# Fitting a nanobody to a PAAR domain, one substitution at a time

How does a binder grip a surface made mostly of loops? The site considered here, on a PAAR domain-containing protein from Cupriavidus, mixes methionines and phenylalanines with polar residues and a short stretch of strand. A partner must cover the greasy side chains without stranding the polar groups among them. Our binder is a nanobody (VHH) of 125 residues. All structures and outcomes below are computed, and none has been tested by experiment.

Target sequence: MKSPIRLGDALEYGGQVTSASPTMKFMSRPLARKGDSALCARHGSTTIAEGNGAFPDQDGRPVAMHHHRCACGCRLISSLQNVHIA

Starting nanobody: DVQLVESGGGLVQPGGSLRLSCAASGRSFSNYAFGWFRQAPGKEREFVVAIMWNLIAEDAVSLEGRFTISRDNAKNTVYLQINSLRPEDTAVYYCASGRMFEGDAGPRESDFDYWGQGTLVTVSS

Modelled complex:
Amino acid sequence: MKSPIRLGDALEYGGQVTSASPTMKFMSRPLARKGDSALCARHGSTTIAEGNGAFPDQDGRPVAMHHHRCACGCRLISSLQNVHIA
Amino acid sequence: DVQLVESGGGLVQPGGSLRLSCAASGRSFSNYAFGWFRQAPGKEREFVVAIMWNLIAEDAVSLEGRFTISRDNAKNTVYLQINSLRPEDTAVYYCASGRMFEGDAGPRESDFDYWGQGTLVTVSS
Repeated sequence: MKSPIRLGDALEYGGQVTSASPTMKFMSRPLARKGDSALCARHGSTTIAEGNGAFPDQDGRPVAMHHHRCACGCRLISSLQNVHIA
Repeated sequence: DVQLVESGGGLVQPGGSLRLSCAASGRSFSNYAFGWFRQAPGKEREFVVAIMWNLIAEDAVSLEGRFTISRDNAKNTVYLQINSLRPEDTAVYYCASGRMFEGDAGPRESDFDYWGQGTLVTVSS
């Protein structure tokens, strides 16, 4: 079961997601997508490389999920434990 | 504005299953969050489960995964499947709808603008 990634969510070795959907917010924070930016504490500026193709935002970009990777190879960590994809 | 009508409540035996329906009218269904709440006799109304897009928010630990929300956008209808029913599940079940979960915390009554009249589920003891 996978939880969505939002603006400000962490990378596994430090850092955070720095861009997200302009229109899709969940619990007050925008959902992050494949192609959104992140700052990795180990690797510097990077982008989200994966997303769930069954769950796009309104622009068709797949929403990123827990443990999806950035281009630098580091995984994303969702802050939501009680929310999952259907 | 949105109107919500619950149905499917009734008397069931412990261990049984029940599917509740919530028919929505008045506007486009796909951009609204929907939730189920319940109120047992003498208790405050409590959150059960919610859906927005294809994201589901629930307290699976306390509800033990027995409650499943789904929706059919073509019929403008939201469903609650309740399995392994217990006497403590006896309550009036309310469907609710809101624009988004835009509060600072998770789904709560104040996140929902529209409410149905409720449908009674009674589980025999």

Numbering runs sequentially along each chain, with no antibody scheme. In the starting model, CDR2 does much of the work: its W53 and L55 meet hydrophobic target residues, while N54, I56 and E58 form backbone hydrogen bonds with the target's C-terminal segment. From CDR3, F101, G103 and P107 reach the target loop spanning F26 to S28.

Each mutant is compared with the reference, the best design so far. Substitutions always refer to the nanobody.

## 1. L55I

Exchanging leucine for isoleucine in CDR2 is predicted to be harmful. L55 sits among the target's P4, F26, L31, F55, V83 and I85, whereas the mutant cannot be placed on the target with confidence. Isoleucine is the same size but branches closer to the backbone, which may fit this enclosed spot poorly in the starting pose. The starting design remains the reference.

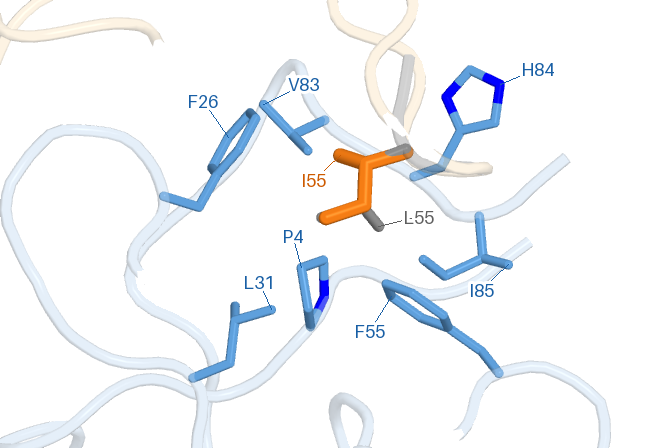
L55I near target P4, F26, L31, F55 and V83 to I85, with the old side chain gray, the new one orange and target residues blue. Here and below, any dashes link polar atoms that lie close in one sampled model; the description keeps to bonds found in a majority of the models.

## 2. R99N

R99N, in CDR3, is predicted to be harmless, leaving the design about where it was. Neither arginine nor asparagine keeps in touch with the target, so removing the positive charge presumably costs the interface little. With nothing gained, the reference keeps R99.

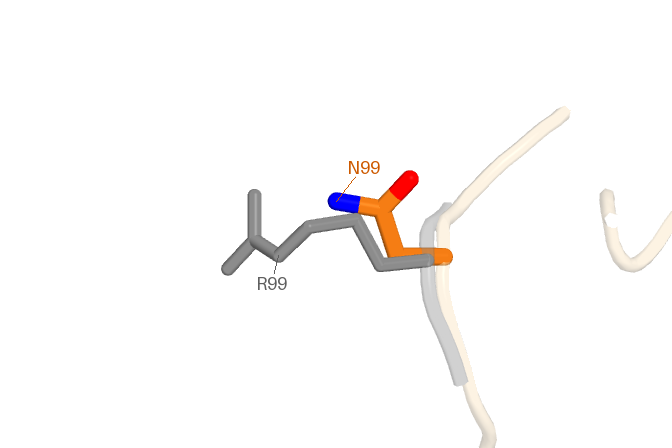
R99N, with no target residue near enough to be drawn.

## 3. G98V

Valine in place of glycine at the base of CDR3 is predicted to be very helpful. Neither residue makes a lasting contact with the target, but the whole pose shifts. The nanobody's framework residue F47 now meets target M27, and its M52 meets target M24 and F26. In exchange, N54 leaves target I85 and L55 leaves target F26.

CDR3 also sits differently: F101 moves over to the target's M24, D57 and Q58, and G103 pairs with the backbone of target T23 and K25. Valine allows far fewer backbone conformations than glycine, so it may act indirectly, by settling the loop into a shape that suits the site. This mutant becomes the reference.

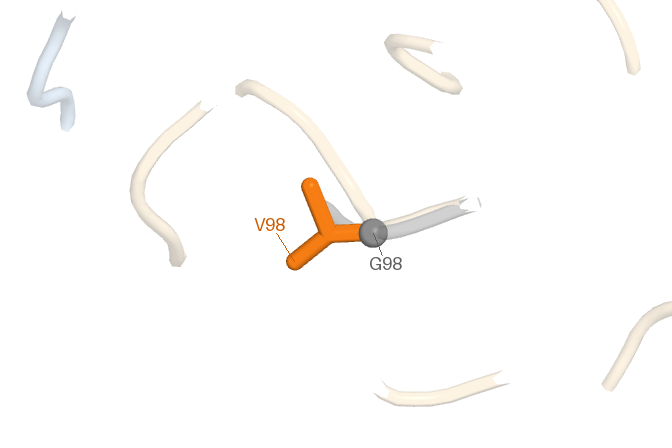
G98V, with the old binder laid onto the new pose and no target residue close enough to show.

## 4. I56R

Arginine at CDR2 position 56 is predicted to be very harmful. I56 forms a backbone hydrogen bond with target H84 and lies against both that residue and target A86. Arginine only grazes the alanine, and the nanobody's E58 also loses its side-chain contact with the histidine. A long, charged residue seems a poor replacement for a compact hydrophobic one along this strand, and I56 stays.

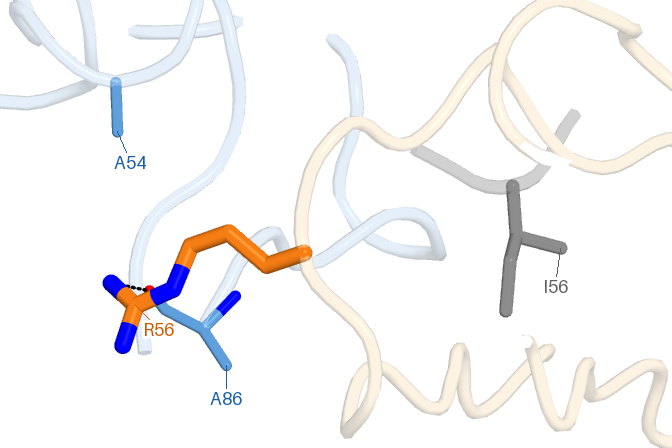
I56R beside target A54 and A86, with the old binder laid onto the new pose.

## 5. I56L

The conservative substitution I56L is also predicted to be very harmful. Leucine keeps the backbone bond to target H84 and the contact with target A86, but no longer rests against the histidine. Nearby, the nanobody's E58 loses its backbone bond to target N82 and its contact with H84, although A60 now reaches N82.

Beta-branched residues such as isoleucine favor an extended backbone. Neither leucine nor arginine has that branch, which could explain why both weaken the modelled pairing. The reference is unchanged.

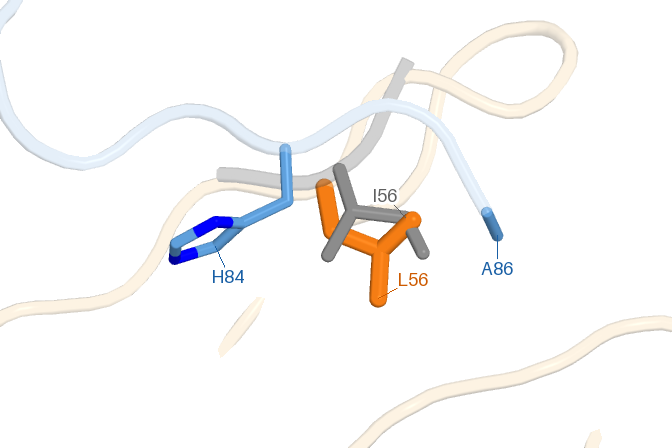
I56L next to target H84 and A86.

## 6. G103Q

Giving CDR3 residue 103 a glutamine side chain is predicted to do great harm. G103 hydrogen-bonds, backbone to backbone, with target T23 and K25, and the mutant has no reliable pose. Such a close approach may leave no room for a side chain, or may need backbone angles that only glycine adopts easily. The glycine is kept.

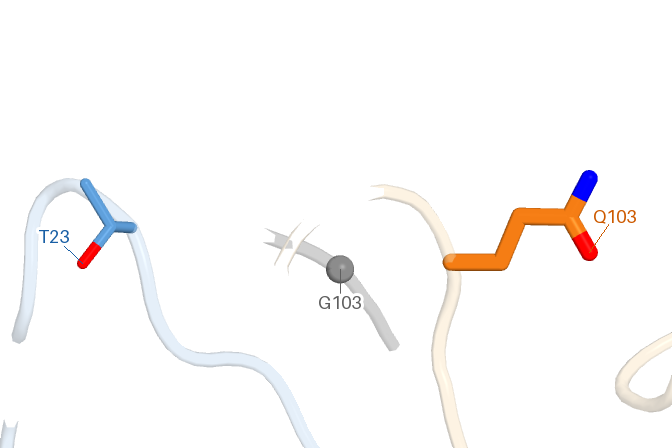
G103Q near target T23.

## 7. A57I

A57I enlarges a CDR2 side chain and is predicted to be strongly harmful. Alanine nestles against target F26 and M27; isoleucine keeps F26 but trades M27 for V83. The nanobody's D104 picks up target F26 and M27, yet its F47, M52 and W53 lose target M27, L31 and V63, respectively. The extra bulk probably props the surfaces apart, so the reference retains alanine.

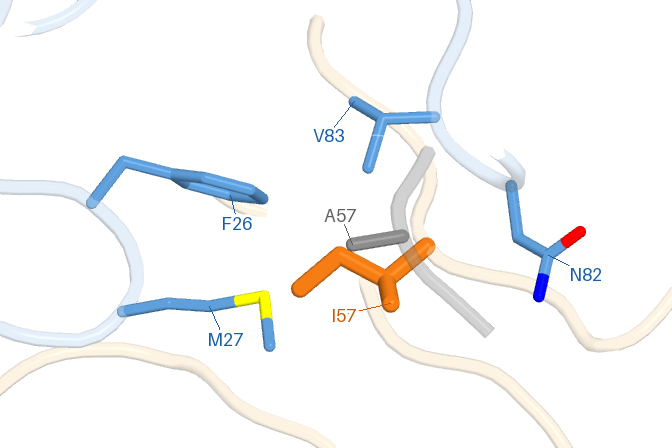
A57I among target F26, M27, N82 and V83.

## 8. A105Y

With tyrosine at CDR3 position 105, the predicted effect is very harmful. Locally, things look fine: the alanine's backbone bond to target K25 and its contact with target F26 survive, and tyrosine adds target M24. The nanobody's F101 also reaches target P56, and its D104 bonds to target S28.

However, F47, M52 and W53 give up the same contacts as with A57I. Making room for the ring appears to disturb packing across the interface, and the substitution is dropped.

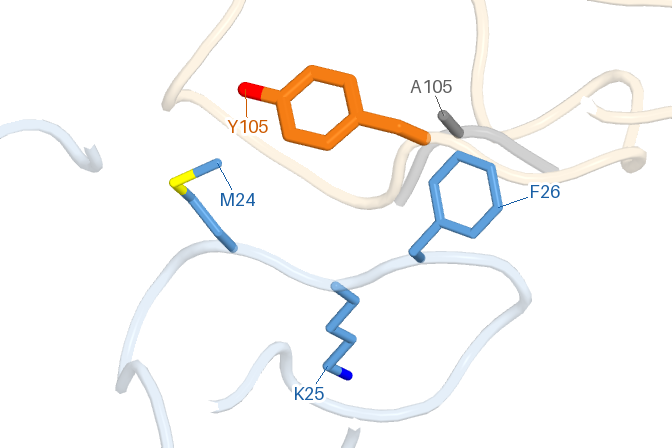
A105Y alongside target M24, K25 and F26.

## 9. W53R

Replacing the CDR2 tryptophan with arginine is predicted to be harmful. W53 spreads across the target's M24, F55, P56 and V63, of which arginine retains only F55. The nanobody's F101 and G103 lose their backbone bonds to target T23, and its E58 slips off target H84. A flexible, charged chain is unlikely to cover this nonpolar patch as a broad ring does. W53 remains in the reference.

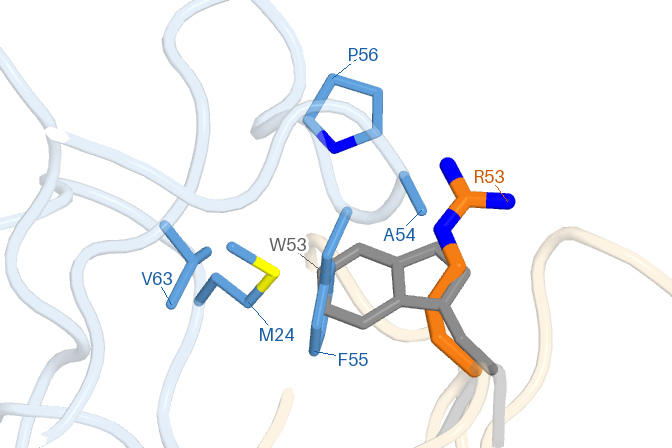
W53R with target M24, A54, F55, P56 and V63.

## 10. P107I

In CDR3, P107I is predicted to be very harmful. Proline touches target M27, whereas isoleucine meets target V83 in a shifted pose. New hydrogen bonds link the nanobody's N54, D104 and A105 to target A54, S28 and M27, respectively, but F47 loses target M27 and M52 loses target M24 and L31. Proline's rigid ring may hold the loop in a shape that permits this hydrophobic packing. The reference stands.

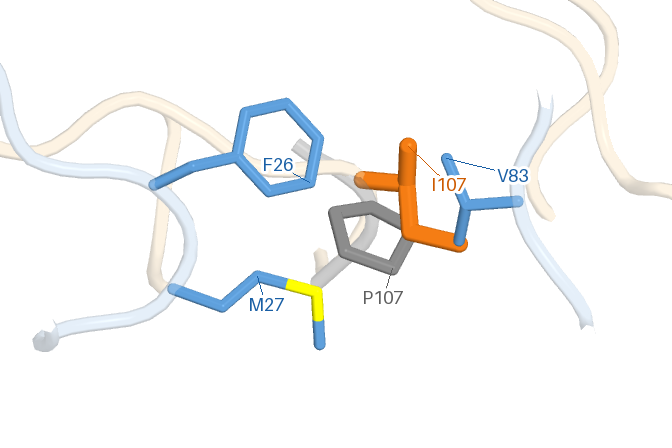
P107I near target F26, M27 and V83, with the old binder laid onto the new pose.

## 11. F101V

Shrinking F101 of CDR3 to valine is predicted to be harmful. Valine preserves the backbone bond to target T23 and the contacts with target M24 and Q58, but does not reach target D57. Elsewhere, the nanobody's M52 loses target M24, E58 loses target H84, and A105 loses its backbone bond to target K25. The phenyl ring likely fills a space that helps seat the rest of the loop, and it is retained.

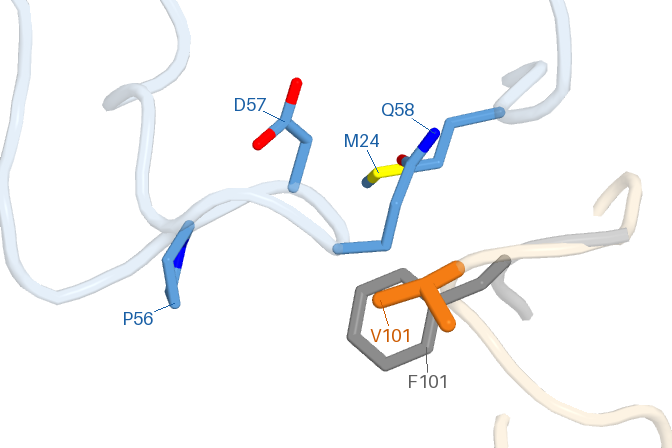
F101V beside target M24, P56, D57 and Q58.

## 12. A105F

Phenylalanine at position 105 is predicted to be very harmful. It keeps the alanine's links to target K25 and F26 and adds a backbone bond to target M27, while the nanobody's D104 bonds to target S28. Yet F47 again parts from target M27, and M52 from target M24 and L31. Since tyrosine and phenylalanine fare alike, ring bulk is a likelier cause than tyrosine's hydroxyl. A105 stays.

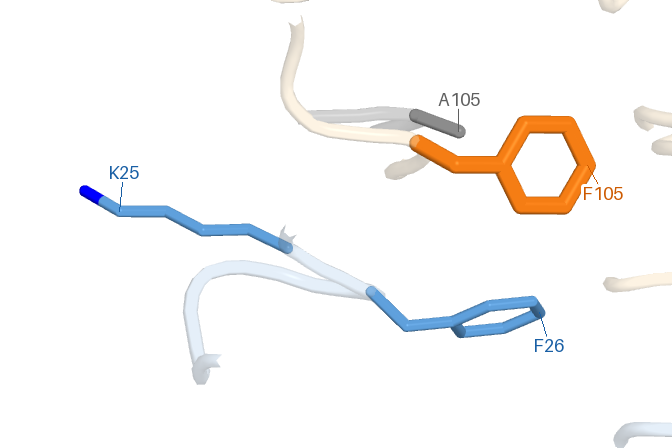
A105F next to target K25 and F26.

## 13. W53G

Removing the side chain at position 53 is predicted to be severely harmful. Of the patch that tryptophan covers, glycine just brushes target F55. The nanobody's M52 moves onto that residue and L55 regains target F26, but G103 and A105 lose backbone bonds to target T23 and K25, respectively. As with arginine, the damage spreads to CDR3, suggesting that the tryptophan helps position the whole binder. The reference does not change.

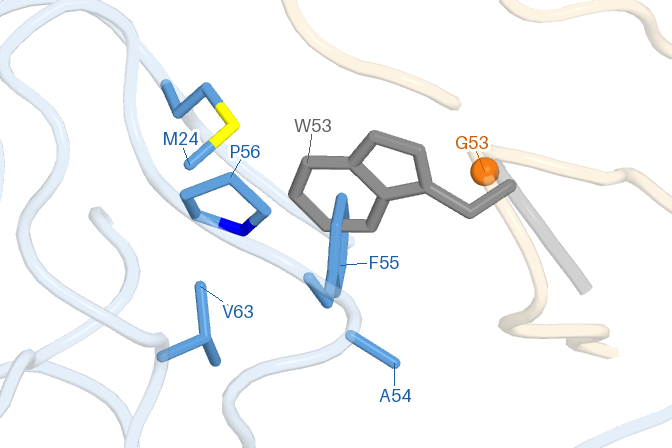
W53G with target M24, A54, F55, P56 and V63.

## 14. L55I

Made now in the G98V background, L55I is predicted to be helpful. In this reference, leucine touches only the target's F55 and I85. Isoleucine keeps F55 and exchanges I85 for P4 and F26. The nanobody's M52, I56 and E58 give up side-chain contacts with target M24, A86 and H84, respectively, but the balance is favorable.

The same substitution was predicted to be harmful in the starting design. G98V is the only difference between the backgrounds, and its shifted pose plausibly gives isoleucine a space that suits its shape. G98V+L55I becomes the reference.

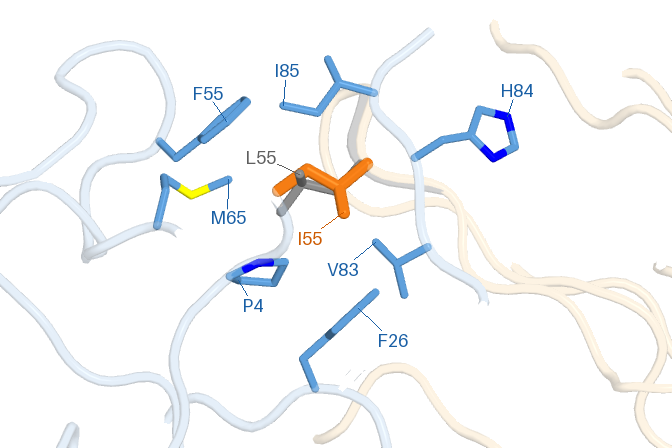
L55I among target P4, F26, F55, M65 and V83 to I85.

## 15. A57I

Repeating A57I on the new reference is again predicted to be very harmful. Alanine still lies against target F26 and M27, and this time the mutant yields no trustworthy pose. Changing nearby residue 55 has apparently opened no room for a larger side chain, so A57 is kept.

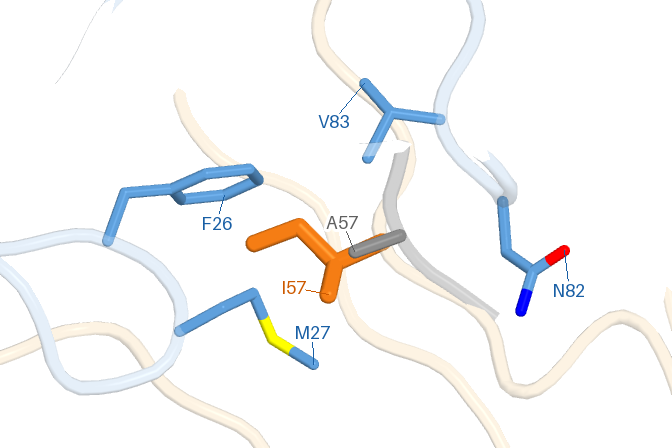
A57I near target F26, M27, N82 and V83, with the mutant laid onto the earlier design's pose.

## 16. N54G

For N54G, in CDR2, the prediction is very harmful. Asparagine binds the backbone of target A86 through both its main chain and its side chain, and glycine keeps only the main-chain link. The nanobody's I56 regains contact with A86, but G103 loses its bond to target T23. Losing the amide while loosening the backbone probably weakens the modelled hold on the target's C-terminus. N54 stays.

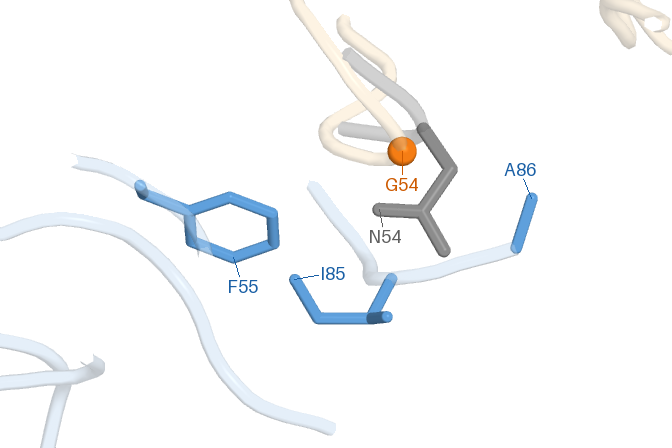
N54G beside target F55, I85 and A86.

## 17. E102Y

Tyrosine in place of the CDR3 glutamate is predicted to be helpful. E102 hardly reaches target T23, whereas tyrosine lies against both T23 and Q58 of the target, with no other contacts changing. A ring with a polar tip suits such a polar margin, and here it seems to add contact surface without displacing its neighbors. G98V+L55I+E102Y becomes the reference.

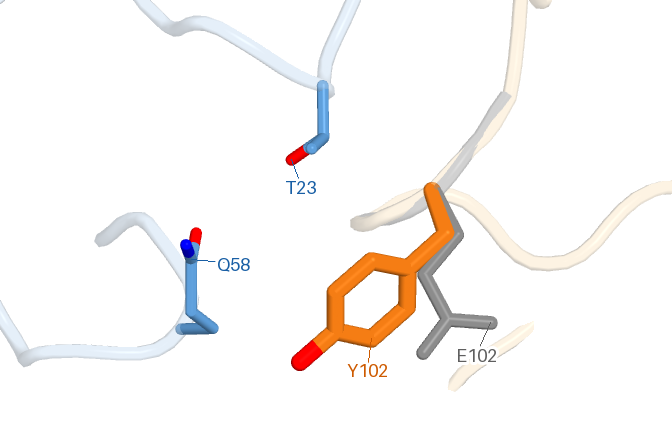
E102Y next to target T23 and Q58.

## 18. W53M

Methionine at position 53 is predicted to be very harmful. It holds target F55 but lets go of the M24, P56 and V63 that tryptophan also covers. New contacts from the nanobody's M52 to target F55, and from I56 to target A86, do not compensate. Taken with arginine and glycine, this suggests that the patch needs a broad ring, beyond mere hydrophobicity. The contacts do not explain why arginine was the least costly. The reference keeps W53.

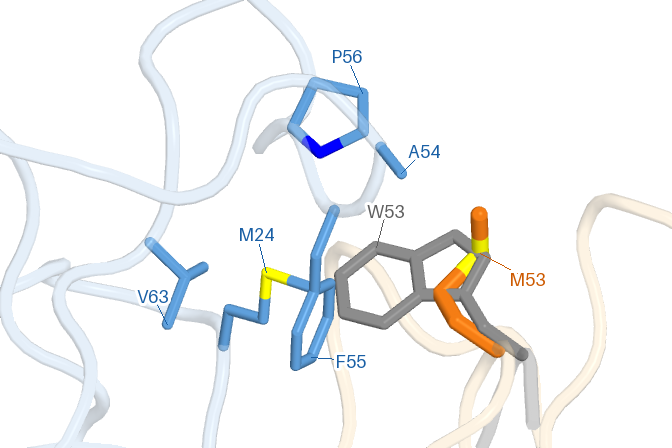
W53M with target M24, A54, F55, P56 and V63.

## 19. F101W

Enlarging F101 to tryptophan is predicted to be very harmful. Phenylalanine bonds through its backbone to target T23 and fits against target M24, D57 and Q58; with tryptophan, no dependable pose emerges. Valine seemed too small and tryptophan may be too large, pointing to a space of fairly strict size. The reference is retained.

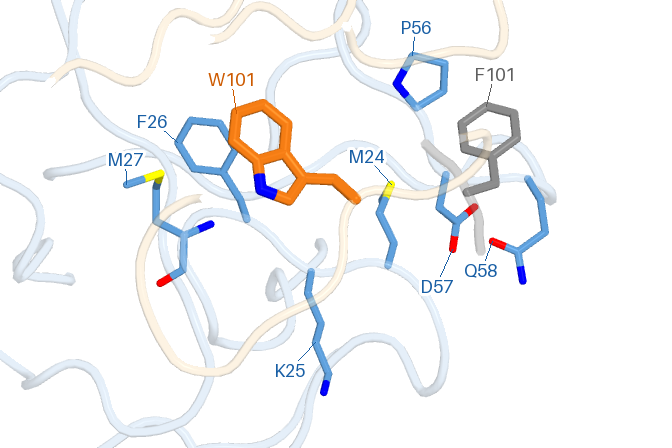
F101W near target M24 to M27 and P56 to Q58, with the mutant laid onto the earlier design's pose.

## The resulting design

The best design overall is G98V+L55I+E102Y. It is predicted to be far better than the starting nanobody, and its interface is modelled with confidence.

Final nanobody: DVQLVESGGGLVQPGGSLRLSCAASGRSFSNYAFGWFRQAPGKEREFVVAIMWNIIAEDAVSLEGRFTISRDNAKNTVYLQINSLRPEDTAVYYCASVRMFYGDAGPRESDFDYWGQGTLVTVSS

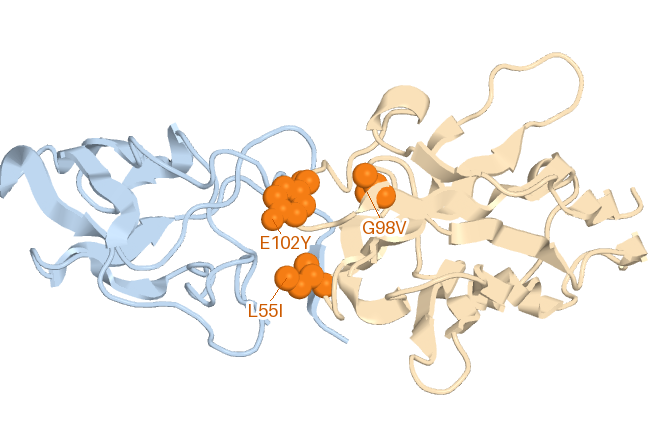
The whole final complex, with the target pale blue, the binder pale orange and side chains that differ from the start shown as orange spheres.

## What this target wants from a binder

The predictions favor hydrophobic side chains of well-matched shape, framed by backbone hydrogen bonds. In CDR2, that means tryptophan at 53 over the target's M24, F55, P56 and V63, and isoleucine at 55 against its P4, F26 and F55, provided V98 is present. N54, beta-branched I56 and E58 pair with target A86, H84 and N82, respectively.

In CDR3, the models prefer phenylalanine at 101, tyrosine at 102 beside target T23 and Q58, and glycine at 103, whose backbone joins that of A105 in bonding to the target loop from T23 to M27. Valine at 98 and proline at 107 probably shape CDR3 for this fit.

Around target F26 and M27, the predictions favor small alanines at binder positions 57 and 105, with F47 and M52 packed close by. They argue against adding bulk at 57, 103 or 105, resizing the rings at 53 or 101, and replacing N54, I56 or P107, even when the mutant gains new contacts elsewhere.